# Substitutions in an antibody Fv against ribosomal protein uL29

The target is large ribosomal subunit protein uL29 from Parachlamydiaceae (residues unprefixed): MYKAKDLRDQSLEELEATYDESCRKLFELQNEFRSQKKRENPHEIKHARKDIARLLTVITEKRRGNQNQTNRG

The starting Fv (heavy chain H:, light chain L:, each numbered sequentially): VH: EVKLVESGGGLVQPGGSRKLSCAASGFTFSLFWMAWVRQAPGKGPEWVAFISTSGKTKYYADTVTGRFTISRENAKNTLYLEMSSLRSEDTAMYYCARVNLGLPDSIPMAYWGQGTSVTVSS VL: DVVMTQTPLSLPVSLGDQASISCRSSQSLVLSENISLLHWYLQKPGQSPKLLIYKASNRFSGVPDRFSGSGSGTDFTLKISRVEAEDLGVYFCSQDLMTPYTFGGGTKLEIK

Predicted starting complex, target first:
């Protein structure tokens, strides 16, 4: 689970790489969910989606901040 | 406005090859997984392939594994599908679609292109 | 793979009728309490599928309120309270809980 404070300290490039990896992990959970014979684990999928949403929020904030810096220059 | 435009379809002989393209605009392409979905005449849609935001992860339906390759160029906002060893059952309309994987309140594949037709016929 | 079964395959109606379309999945589509990852699309001739309803009961942007979705788990229903000419076409249900994501075979809504 990612904390917003820790995410905001990372560069946009680092955040986008983490976002890509987190989305990959969610997709693998969906594949495991399909392939698991005895268990459905929808709570793990929901948790993973929350982490990804937090990453996207911080990425969006940084993209807007970068645009504001360019405009002020 | 999200916009997806496929191209590259046409008539192909069995065993042939074809490369489809999908031009994307109106959103940050590099933040979304993308998919190819096909629809044979009179049938429901069938998922073909998914590709991750970076292009490092690719998934294929069993019906196309080993014959189709999904790829993307984020700098050009373009998604691709390379098809080889084509068969008559690959005849379909091919759509690209934006995938909202990983968003908690995500809307599913809401944005599809208009499609490009591939007909495999001798 | 999760099999999505739609009934009826063809639904002839008169304009102004109420219409009801059923979708059944071979496995539960519950993601979490009260959330099922079942979606409805309308495809008009010559067009791509257009999203109508997502997560069983939520209307997508711009979709008229005469469309409503209900159901949970494995059994789902799409209702149209008063069919208009623009509603004619083929309706598909789909799921995106489990890969591969799958679609139903379609229900054609047509004038009788």
């Amino acid at each position: 689970m990612y904390k917003a404070k820790d995410l905001r300290d990372q560069s946009l490039e680092e955040l986008e790489a983490t976002y890509d990896e987190s989305c990959r992990k969610l997709f693998e959970l969906q594949n495991e969910f399909r392939s698991q014979k005895k268990r459905e684990n929808p709570h793990e999928i929901k948790h993973a989606r929350k982490d990804i949403a937090r990453l996207l929020t911080v990425i969006t904030e940084k993209r807007r901040g970068n645009q504001n810096q360019t405009n002020r220059g | 406005e999200v916009k997806l435009v496929e191209s590259g379809g046409g008539l192909v002989q069995p065993g042939g090859s074809r490369k489809l393209s999908c031009a994307a605009s109106g959103f940050t392409f590099s933040l979304f997984w993308m998919a190819w979905v096909r629809q044979a005449p009179g049938k429901g849609p069938e998922w073909v392939a998914f590709i991750s935001t970076s292009g490092k992860t690719k998934y294929y339906a069993d019906t196309v594994t080993g014959r189709f390759t999904i790829s993307r160029e984020n700098a050009k906002n373009t998604l691709y599908l390379e098809m080889s060893s084509l068969r008559s059952e690959d005849t379909a309309m091919y759509y690209c679609a934006r995938v909202n994987l990983g968003l908690p309140d995500s809307i599913p594949m809401a944005y599809w292109g208009q499609g490009t037709s591939v007909t495999v016929s001798s | 793979d999760v099999v999505m079964t739609q009934t009826p395959l063809s639904l002839p109606v008169s304009l102004g009728d109420q219409a009801s379309i059923s979708c059944r999945s071979s496995q539960s589509l519950v993601l979490s309490e009260n959330i099922s990852l079942l979606h409805w699309y309308l495809q008009k001739p010559g067009q791509s599928p257009k999203l109508l309803i997502y997560k069983a009961s939520n209307r997508f942007s711009g979709v008229p309120d005469r469309f409503s979705g209900s159901g949970s788990g494995t059994d789902f229903t799409l209702k149209i309270s008063r069919v208009e000419a623009e509603d004619l076409g083929v309706y598909f249900c789909s799921q995106d809980l489990m890969t591969p994501y799958t679609f139903g075979g379609g229900t054609k809504l047509e004038i009788k």

All structures and outcomes here come from prediction, and no binding has been measured.

## Round 1

H:Tyr59 rests on Phe27 and hydrogen-bonds to Glu28, while L:Asp96 grazes Gln30 and Arg49. Is predicted binding weaker or stronger with H:p.Tyr59Val and L:p.Asp96Arg?

Weaker. No reliable pose emerges, and neither substitution can be blamed separately.

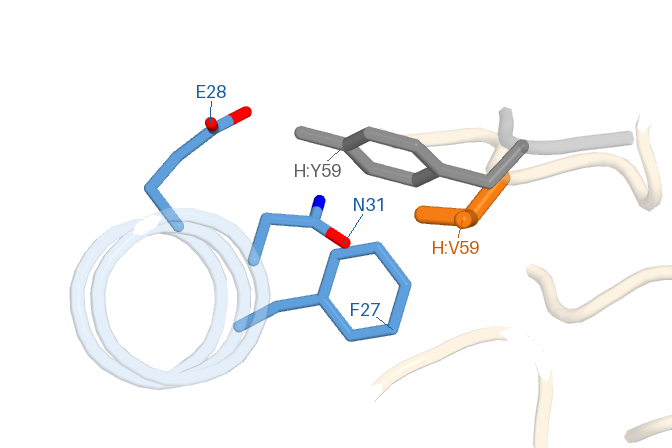
H:p.Tyr59Val overlaid on the parent pose, with the old side chain gray, the new orange, and target Phe27, Glu28 and Asn31 blue. These views use one predicted model apiece and draw its polar contacts as dashes; the description keeps to bonds found in a majority of the models.

## Round 2

Does H:p.Tyr59Thr alone, replacing that same ring beside Phe27 and Glu28, cost any binding?

Yes, predicted binding falls, and the pose is uncertain. Threonine keeps a hydroxyl but probably lacks the reach to serve both target residues.

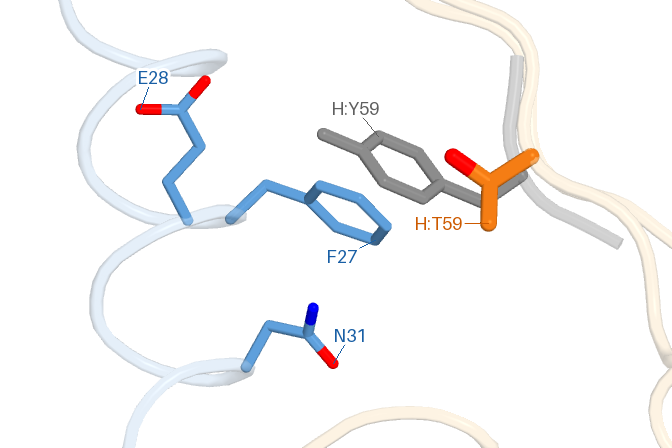
H:p.Tyr59Thr beside Phe27, Glu28 and Asn31.

## Round 3

H:Leu31 touches Tyr19 and Ile59, and L:Leu97 touches Phe33. Is H:p.Leu31Val with L:p.Leu97Ile an upgrade?

No, a predicted downgrade, without a dependable pose. Both replacements remain hydrophobic but branch nearer the backbone, so shape may matter at either site.

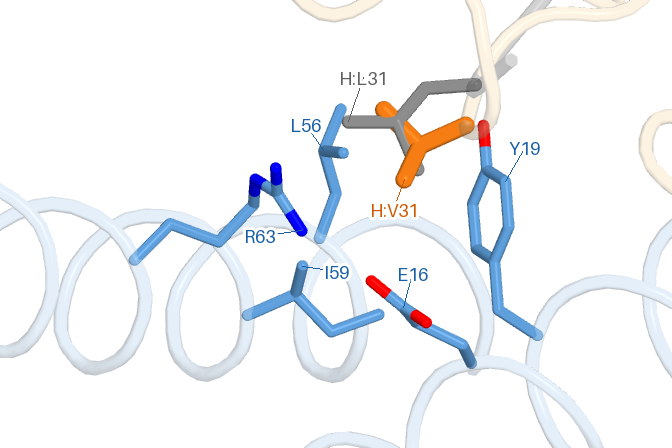
H:p.Leu31Val near Tyr19, Ile59 and Arg63.

## Round 4

H:Leu101 lies against Cys23 and Phe27, and L:Asp96 skims Gln30 and Arg49. Should H:p.Leu101Gly with L:p.Asp96Asn count as a downgrade?

Yes, a computed downgrade. The binder cannot be placed confidently; losing either a hydrophobic side chain or a negative charge could contribute.

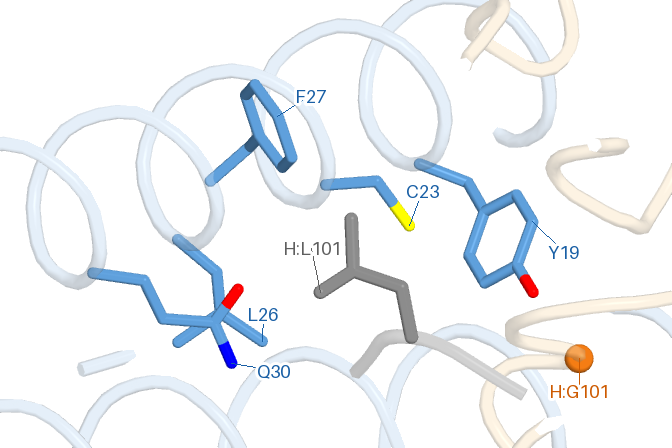
H:p.Leu101Gly overlaid on the parent pose near Cys23, Leu26 and Phe27.

## Round 5

L:Thr99 touches Phe27, and its backbone hydrogen-bonds to Arg34. Is binding weaker or stronger with L:p.Thr99Ser?

Stronger in prediction, so this becomes the parent sequence. Serine keeps the Arg34 bond, meets Gln30 and hydrogen-bonds to the backbones of Phe27 and Asn31. Nearby, L:Leu97 reaches Ile45 and L:Tyr101 reaches Phe27. Dropping a methyl group may help the loop settle in this particular background.

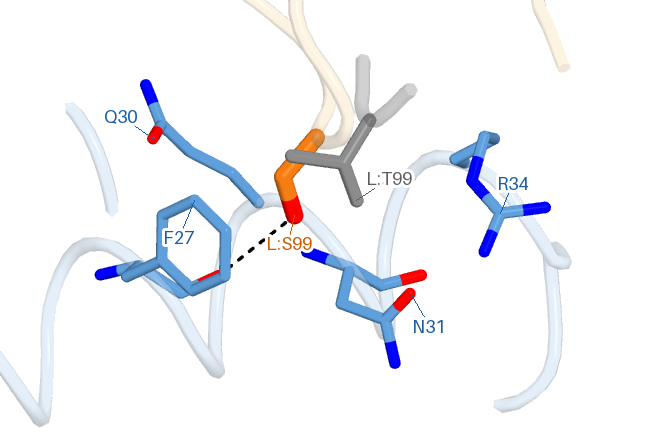
L:p.Thr99Ser among Phe27, Gln30, Asn31 and Arg34.

## Round 6

H:Leu31 contacts Glu16, Tyr19, Ile59 and Arg63, while H:Gly102 brushes Arg49, Ile52 and Ala53. Does H:p.Leu31Asp with H:p.Gly102Phe cost any binding?

Yes, the predicted loss is large, and no trustworthy pose remains. Aspartate may be repelled by Glu16, or phenylalanine may not fit where glycine sits.

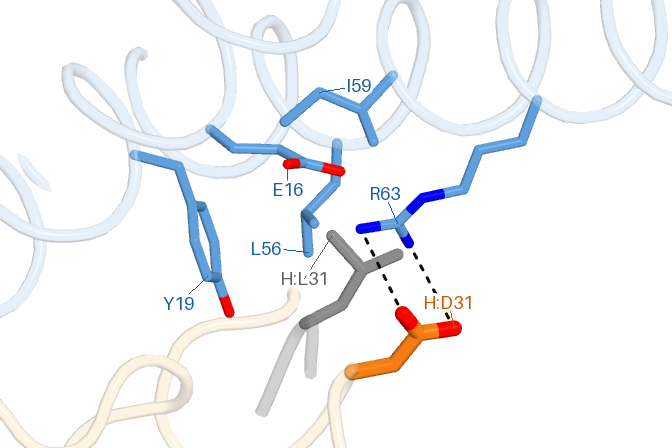
H:p.Leu31Asp near Glu16, Tyr19, Ile59 and Arg63.

## Round 7

H:Met109, in CDR-H3, makes no lasting contact with the target. Is H:p.Met109Phe an upgrade?

Yes, a large predicted upgrade, which joins the parent sequence. Phenylalanine makes no stable target contact either. However, L:Leu31 and L:Leu37 now meet Arg49, while H:Leu31 loses its Tyr19 bond and H:Leu101 leaves Leu26. The effect is presumably indirect, perhaps through packing within the antibody.

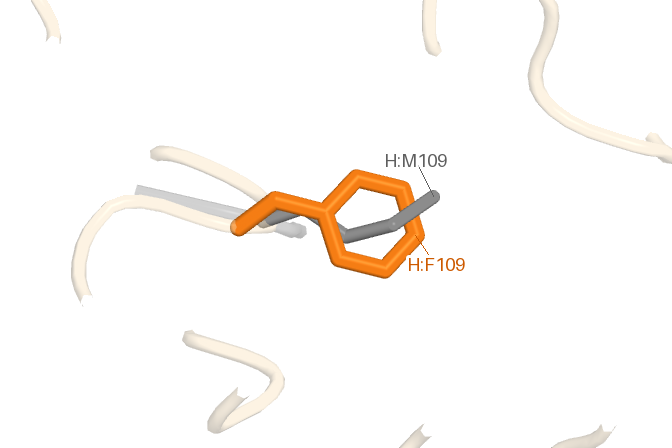
H:p.Met109Phe, with no target residue close enough to draw.

## Round 8

L:Met98 lies against Phe33 and Arg34, and L:Pro100 against Arg34. Should L:p.Met98Lys with L:p.Pro100Glu be considered a downgrade?

Yes, a large one in prediction. The pose shifts, leaving lysine only brushing Gln30 and Glu32, and glutamate brushing Phe33. Charged groups probably replace this nonpolar packing poorly.

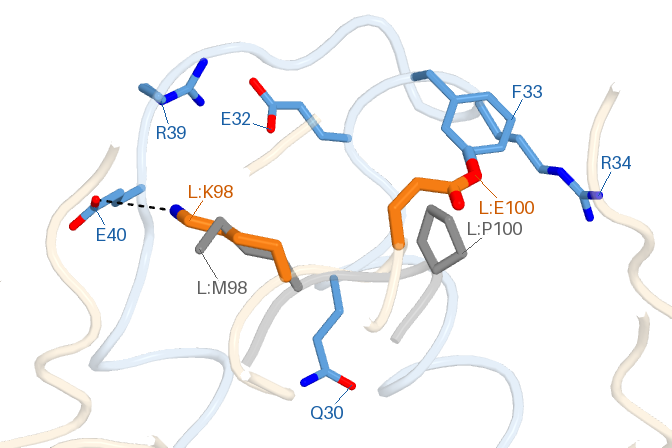
L:p.Met98Lys and L:p.Pro100Glu near Gln30, Glu32, Phe33 and Arg34.

## Round 9

H:Thr53 touches Tyr19 and hydrogen-bonds to Asp20, while L:Ser99 bonds to Phe27, Asn31 and Arg34. Is binding weaker or stronger with H:p.Thr53Ile and L:p.Ser99Thr?

Neither: predicted binding is about level, and the parent sequence stays. Isoleucine loses the side-chain bond to Asp20 and threonine the bond to Phe27. Both keep their packing and their own backbone bonds, which may suffice.

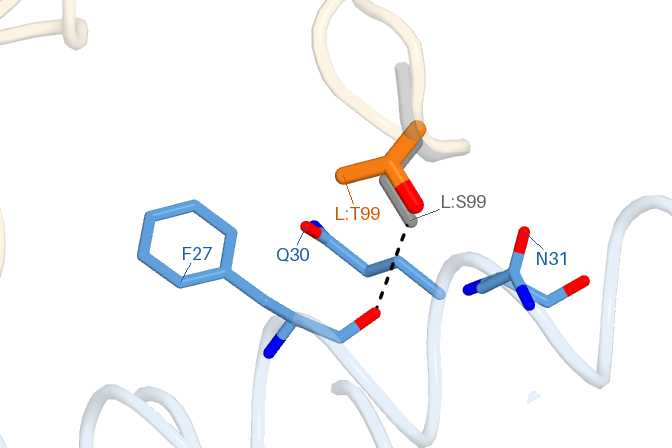
L:p.Ser99Thr beside Phe27, Gln30 and Asn31.

## Round 10

H:Ser52, in CDR-H2, only grazes Asp20. Does H:p.Ser52Thr cost any binding?

Yes, predicted binding drops sharply. Threonine presses against Asp20, and H:Tyr59 loses its packing with Glu28. The extra methyl might crowd the loop holding Asp20, though the contacts hardly explain so large a loss.

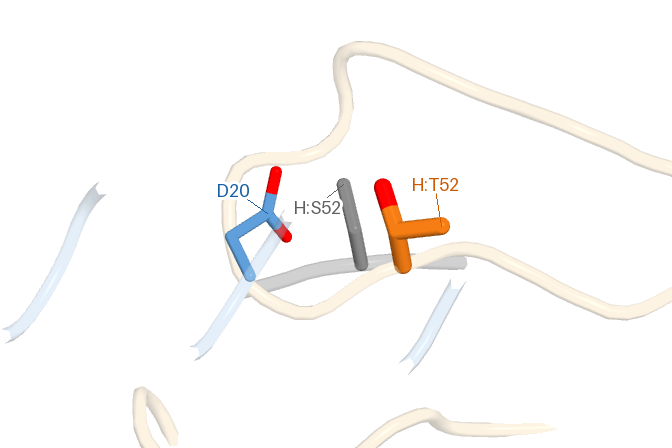
H:p.Ser52Thr beside Asp20.

## Round 11

L:Asp96 now forms a salt bridge with Arg49, and its backbone bonds to Gln30. Is L:p.Asp96His an upgrade?

No, a large predicted downgrade. Histidine keeps neither interaction, merely skimming Gln30, and L:Leu31 leaves Arg49. A bulkier, mostly neutral ring probably suits this spot less than a small acid.

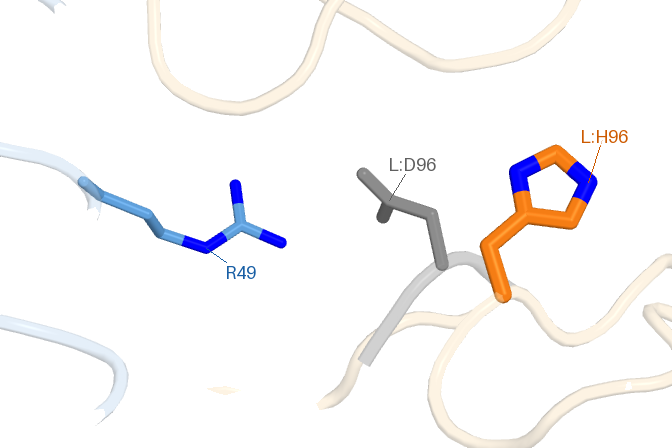
L:p.Asp96His near Arg49.

## Round 12

L:Leu37, in CDR-L1, rests against Arg49. Should L:p.Leu37Arg count as a downgrade?

Yes, a steep computed downgrade. The new arginine still touches Arg49 but brings two positive charges together, and L:Leu31 loses its contact there. Repulsion is the likely cause.

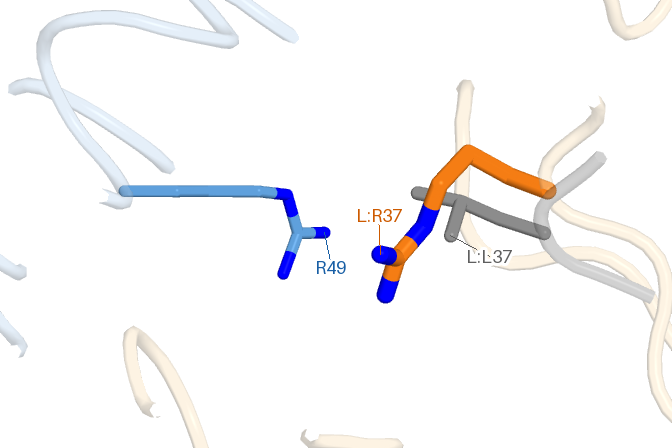
L:p.Leu37Arg beside Arg49.

## Round 13

H:Tyr59 lies against Phe27 and Glu28 and bonds to the latter, while L:Ser28 has no consistent target contact. Is binding weaker or stronger with H:p.Tyr59Asp and L:p.Ser28Phe?

Weaker, as modelled. Neither new residue holds a target contact. Given round 2, the missing tyrosine is the likelier cause, and an acid would be a poor neighbour for Glu28.

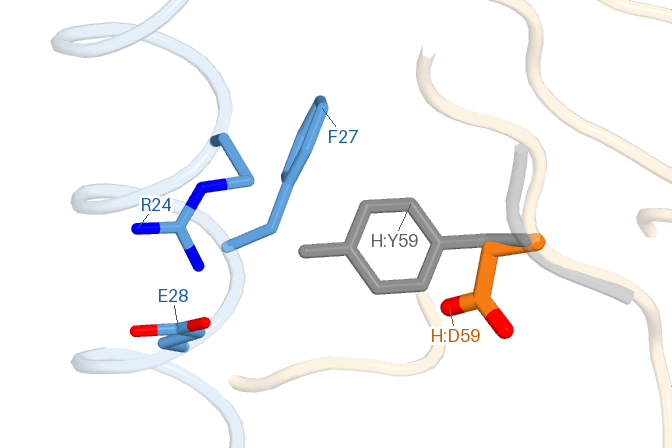
H:p.Tyr59Asp near Arg24, Phe27 and Glu28.

## Round 14

L:Met98 covers Phe33 and Arg34. Does L:p.Met98Asp cost any binding?

Yes, a great deal in prediction. The pose moves, and aspartate scarcely reaches Gln30, Phe33 or Arg34. Despite the arginine's charge, this patch seems to prefer a long nonpolar partner, consistent with round 8.

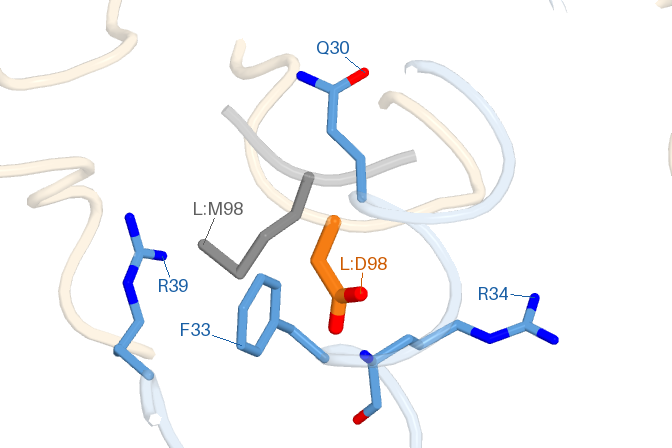
L:p.Met98Asp near Gln30, Phe33 and Arg34.

## Round 15

L:Ser32, in CDR-L1, lightly touches Lys46. Is L:p.Ser32Thr an upgrade?

No, a predicted downgrade. Threonine makes fuller contact with Lys46, so the contacts leave this loss unexplained.

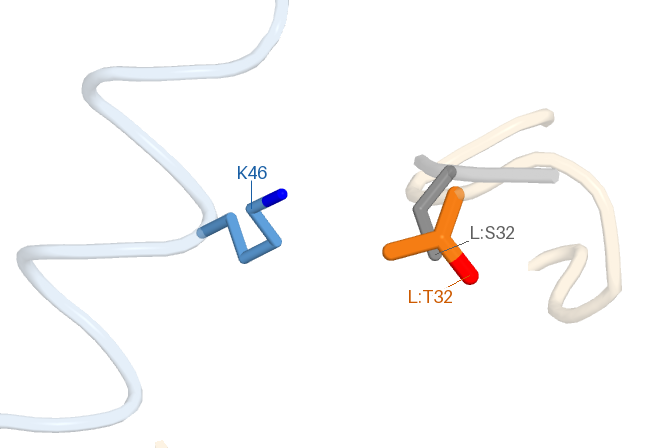
L:p.Ser32Thr beside Lys46.

## Round 16

H:Ser106 grazes Arg49, while L:Asp96 pairs with that arginine and bonds to Gln30. Should H:p.Ser106Asp with L:p.Asp96Thr be considered a downgrade?

Yes, a large predicted one. H:Asp106 takes over both partners, but L:Thr96 only brushes Arg34, and H:Trp33 and H:Thr53 each lose an interaction with Asp20. Moving the acid between loops apparently fails to preserve the wider interface.

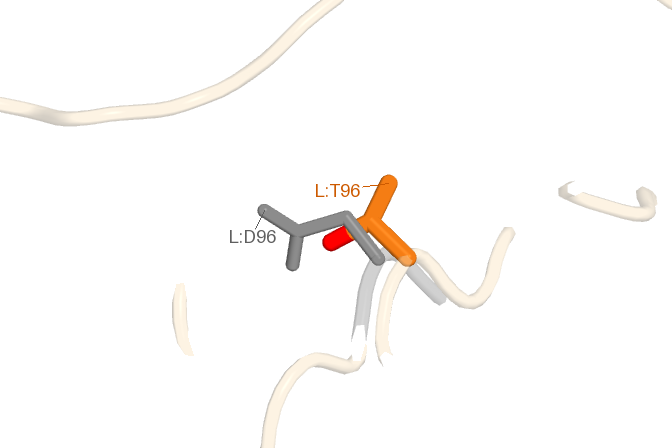
L:p.Asp96Thr, with the parent overlaid on the new pose and no target residue close enough to draw.

## Round 17

H:Ser52 skims Asp20, while L:Leu97 touches Phe33 and Ile45 and bonds through its backbone to Gln30. Is binding weaker or stronger with H:p.Ser52Thr and L:p.Leu97Lys?

Much weaker in prediction. Threonine hardly meets Asp20, and lysine retains only a faint Gln30 contact. Lost hydrophobic packing may contribute, but H:p.Ser52Thr already does badly alone.

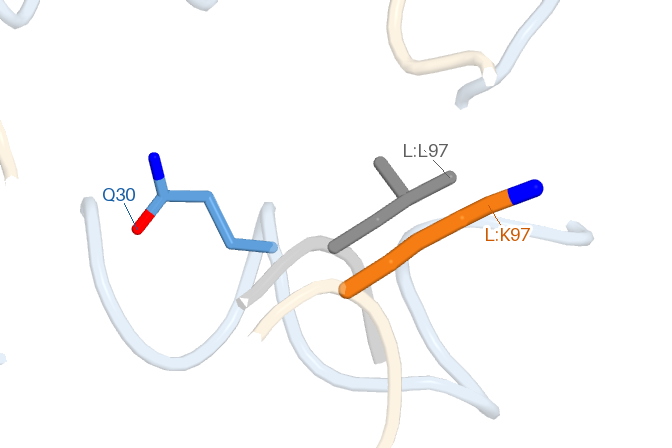
L:p.Leu97Lys near Gln30, with the parent overlaid on the new pose.

## Round 18

H:Asn100 has no persistent target contact, while L:Ser99 touches Gln30 and bonds to Phe27, Asn31 and Arg34. Does H:p.Asn100Asp with L:p.Ser99Thr cost any binding?

No, predicted binding improves, and both substitutions are kept. H:Asp100 makes no stable contact, and threonine retains the Asn31 and Arg34 bonds. H:Trp33 and H:Leu101 gain packing against Phe27, although L:Asp96 loses its salt bridge and H:Tyr59 its Glu28 packing. The aspartate may reposition CDR-H3, but no variant isolates it.

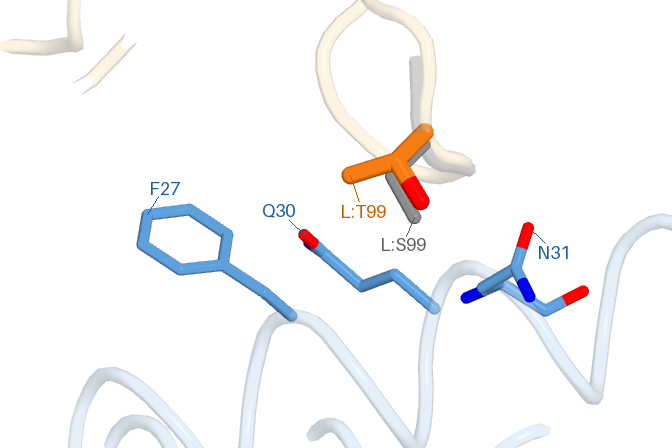
L:p.Ser99Thr near Phe27, Gln30 and Asn31.

## What the predictions favor

The best design comes from round 18 and is predicted to bind far better than the start. It carries H:p.Asn100Asp and H:p.Met109Phe, with L:Thr99 restored.

Its sequence: VH: EVKLVESGGGLVQPGGSRKLSCAASGFTFSLFWMAWVRQAPGKGPEWVAFISTSGKTKYYADTVTGRFTISRENAKNTLYLEMSSLRSEDTAMYYCARVDLGLPDSIPFAYWGQGTSVTVSS VL: DVVMTQTPLSLPVSLGDQASISCRSSQSLVLSENISLLHWYLQKPGQSPKLLIYKASNRFSGVPDRFSGSGSGTDFTLKISRVEAEDLGVYFCSQDLMTPYTFGGGTKLEIK

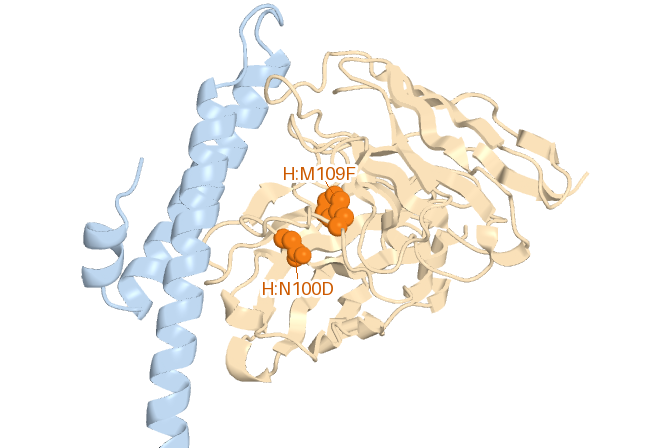
The whole final complex, with the target pale blue, the binder pale orange and side chains that differ from the start as orange spheres.

The predictions favor aromatic and nonpolar side chains along the target's helices. H:Trp33, H:Phe50, H:Tyr59, H:Leu101 and L:Tyr101 surround Phe27, while L:Leu97, L:Met98 and L:Pro100 cover the Phe33 and Arg34 patch. Leucines also suit the long stems of arginines, with L:Leu31 and L:Leu37 against Arg49 and H:Leu31 against Arg63.

The favored polar partners are mostly small. H:Ser52, H:Thr53 and H:Ser54 cradle Asp20, L:Asp96 bonds to Gln30, and either L:Ser99 or L:Thr99 reaches the Asn31 backbone. Away from direct contact, H:Phe109 is strongly favored, and H:Asp100 may help.

The predictions argue against shortening H:Tyr59, replacing L:Asp96, or placing charges on the Phe33 patch or an arginine beside Arg49. They also disfavor threonine in place of H:Ser52 or L:Ser32, even though it can add contact.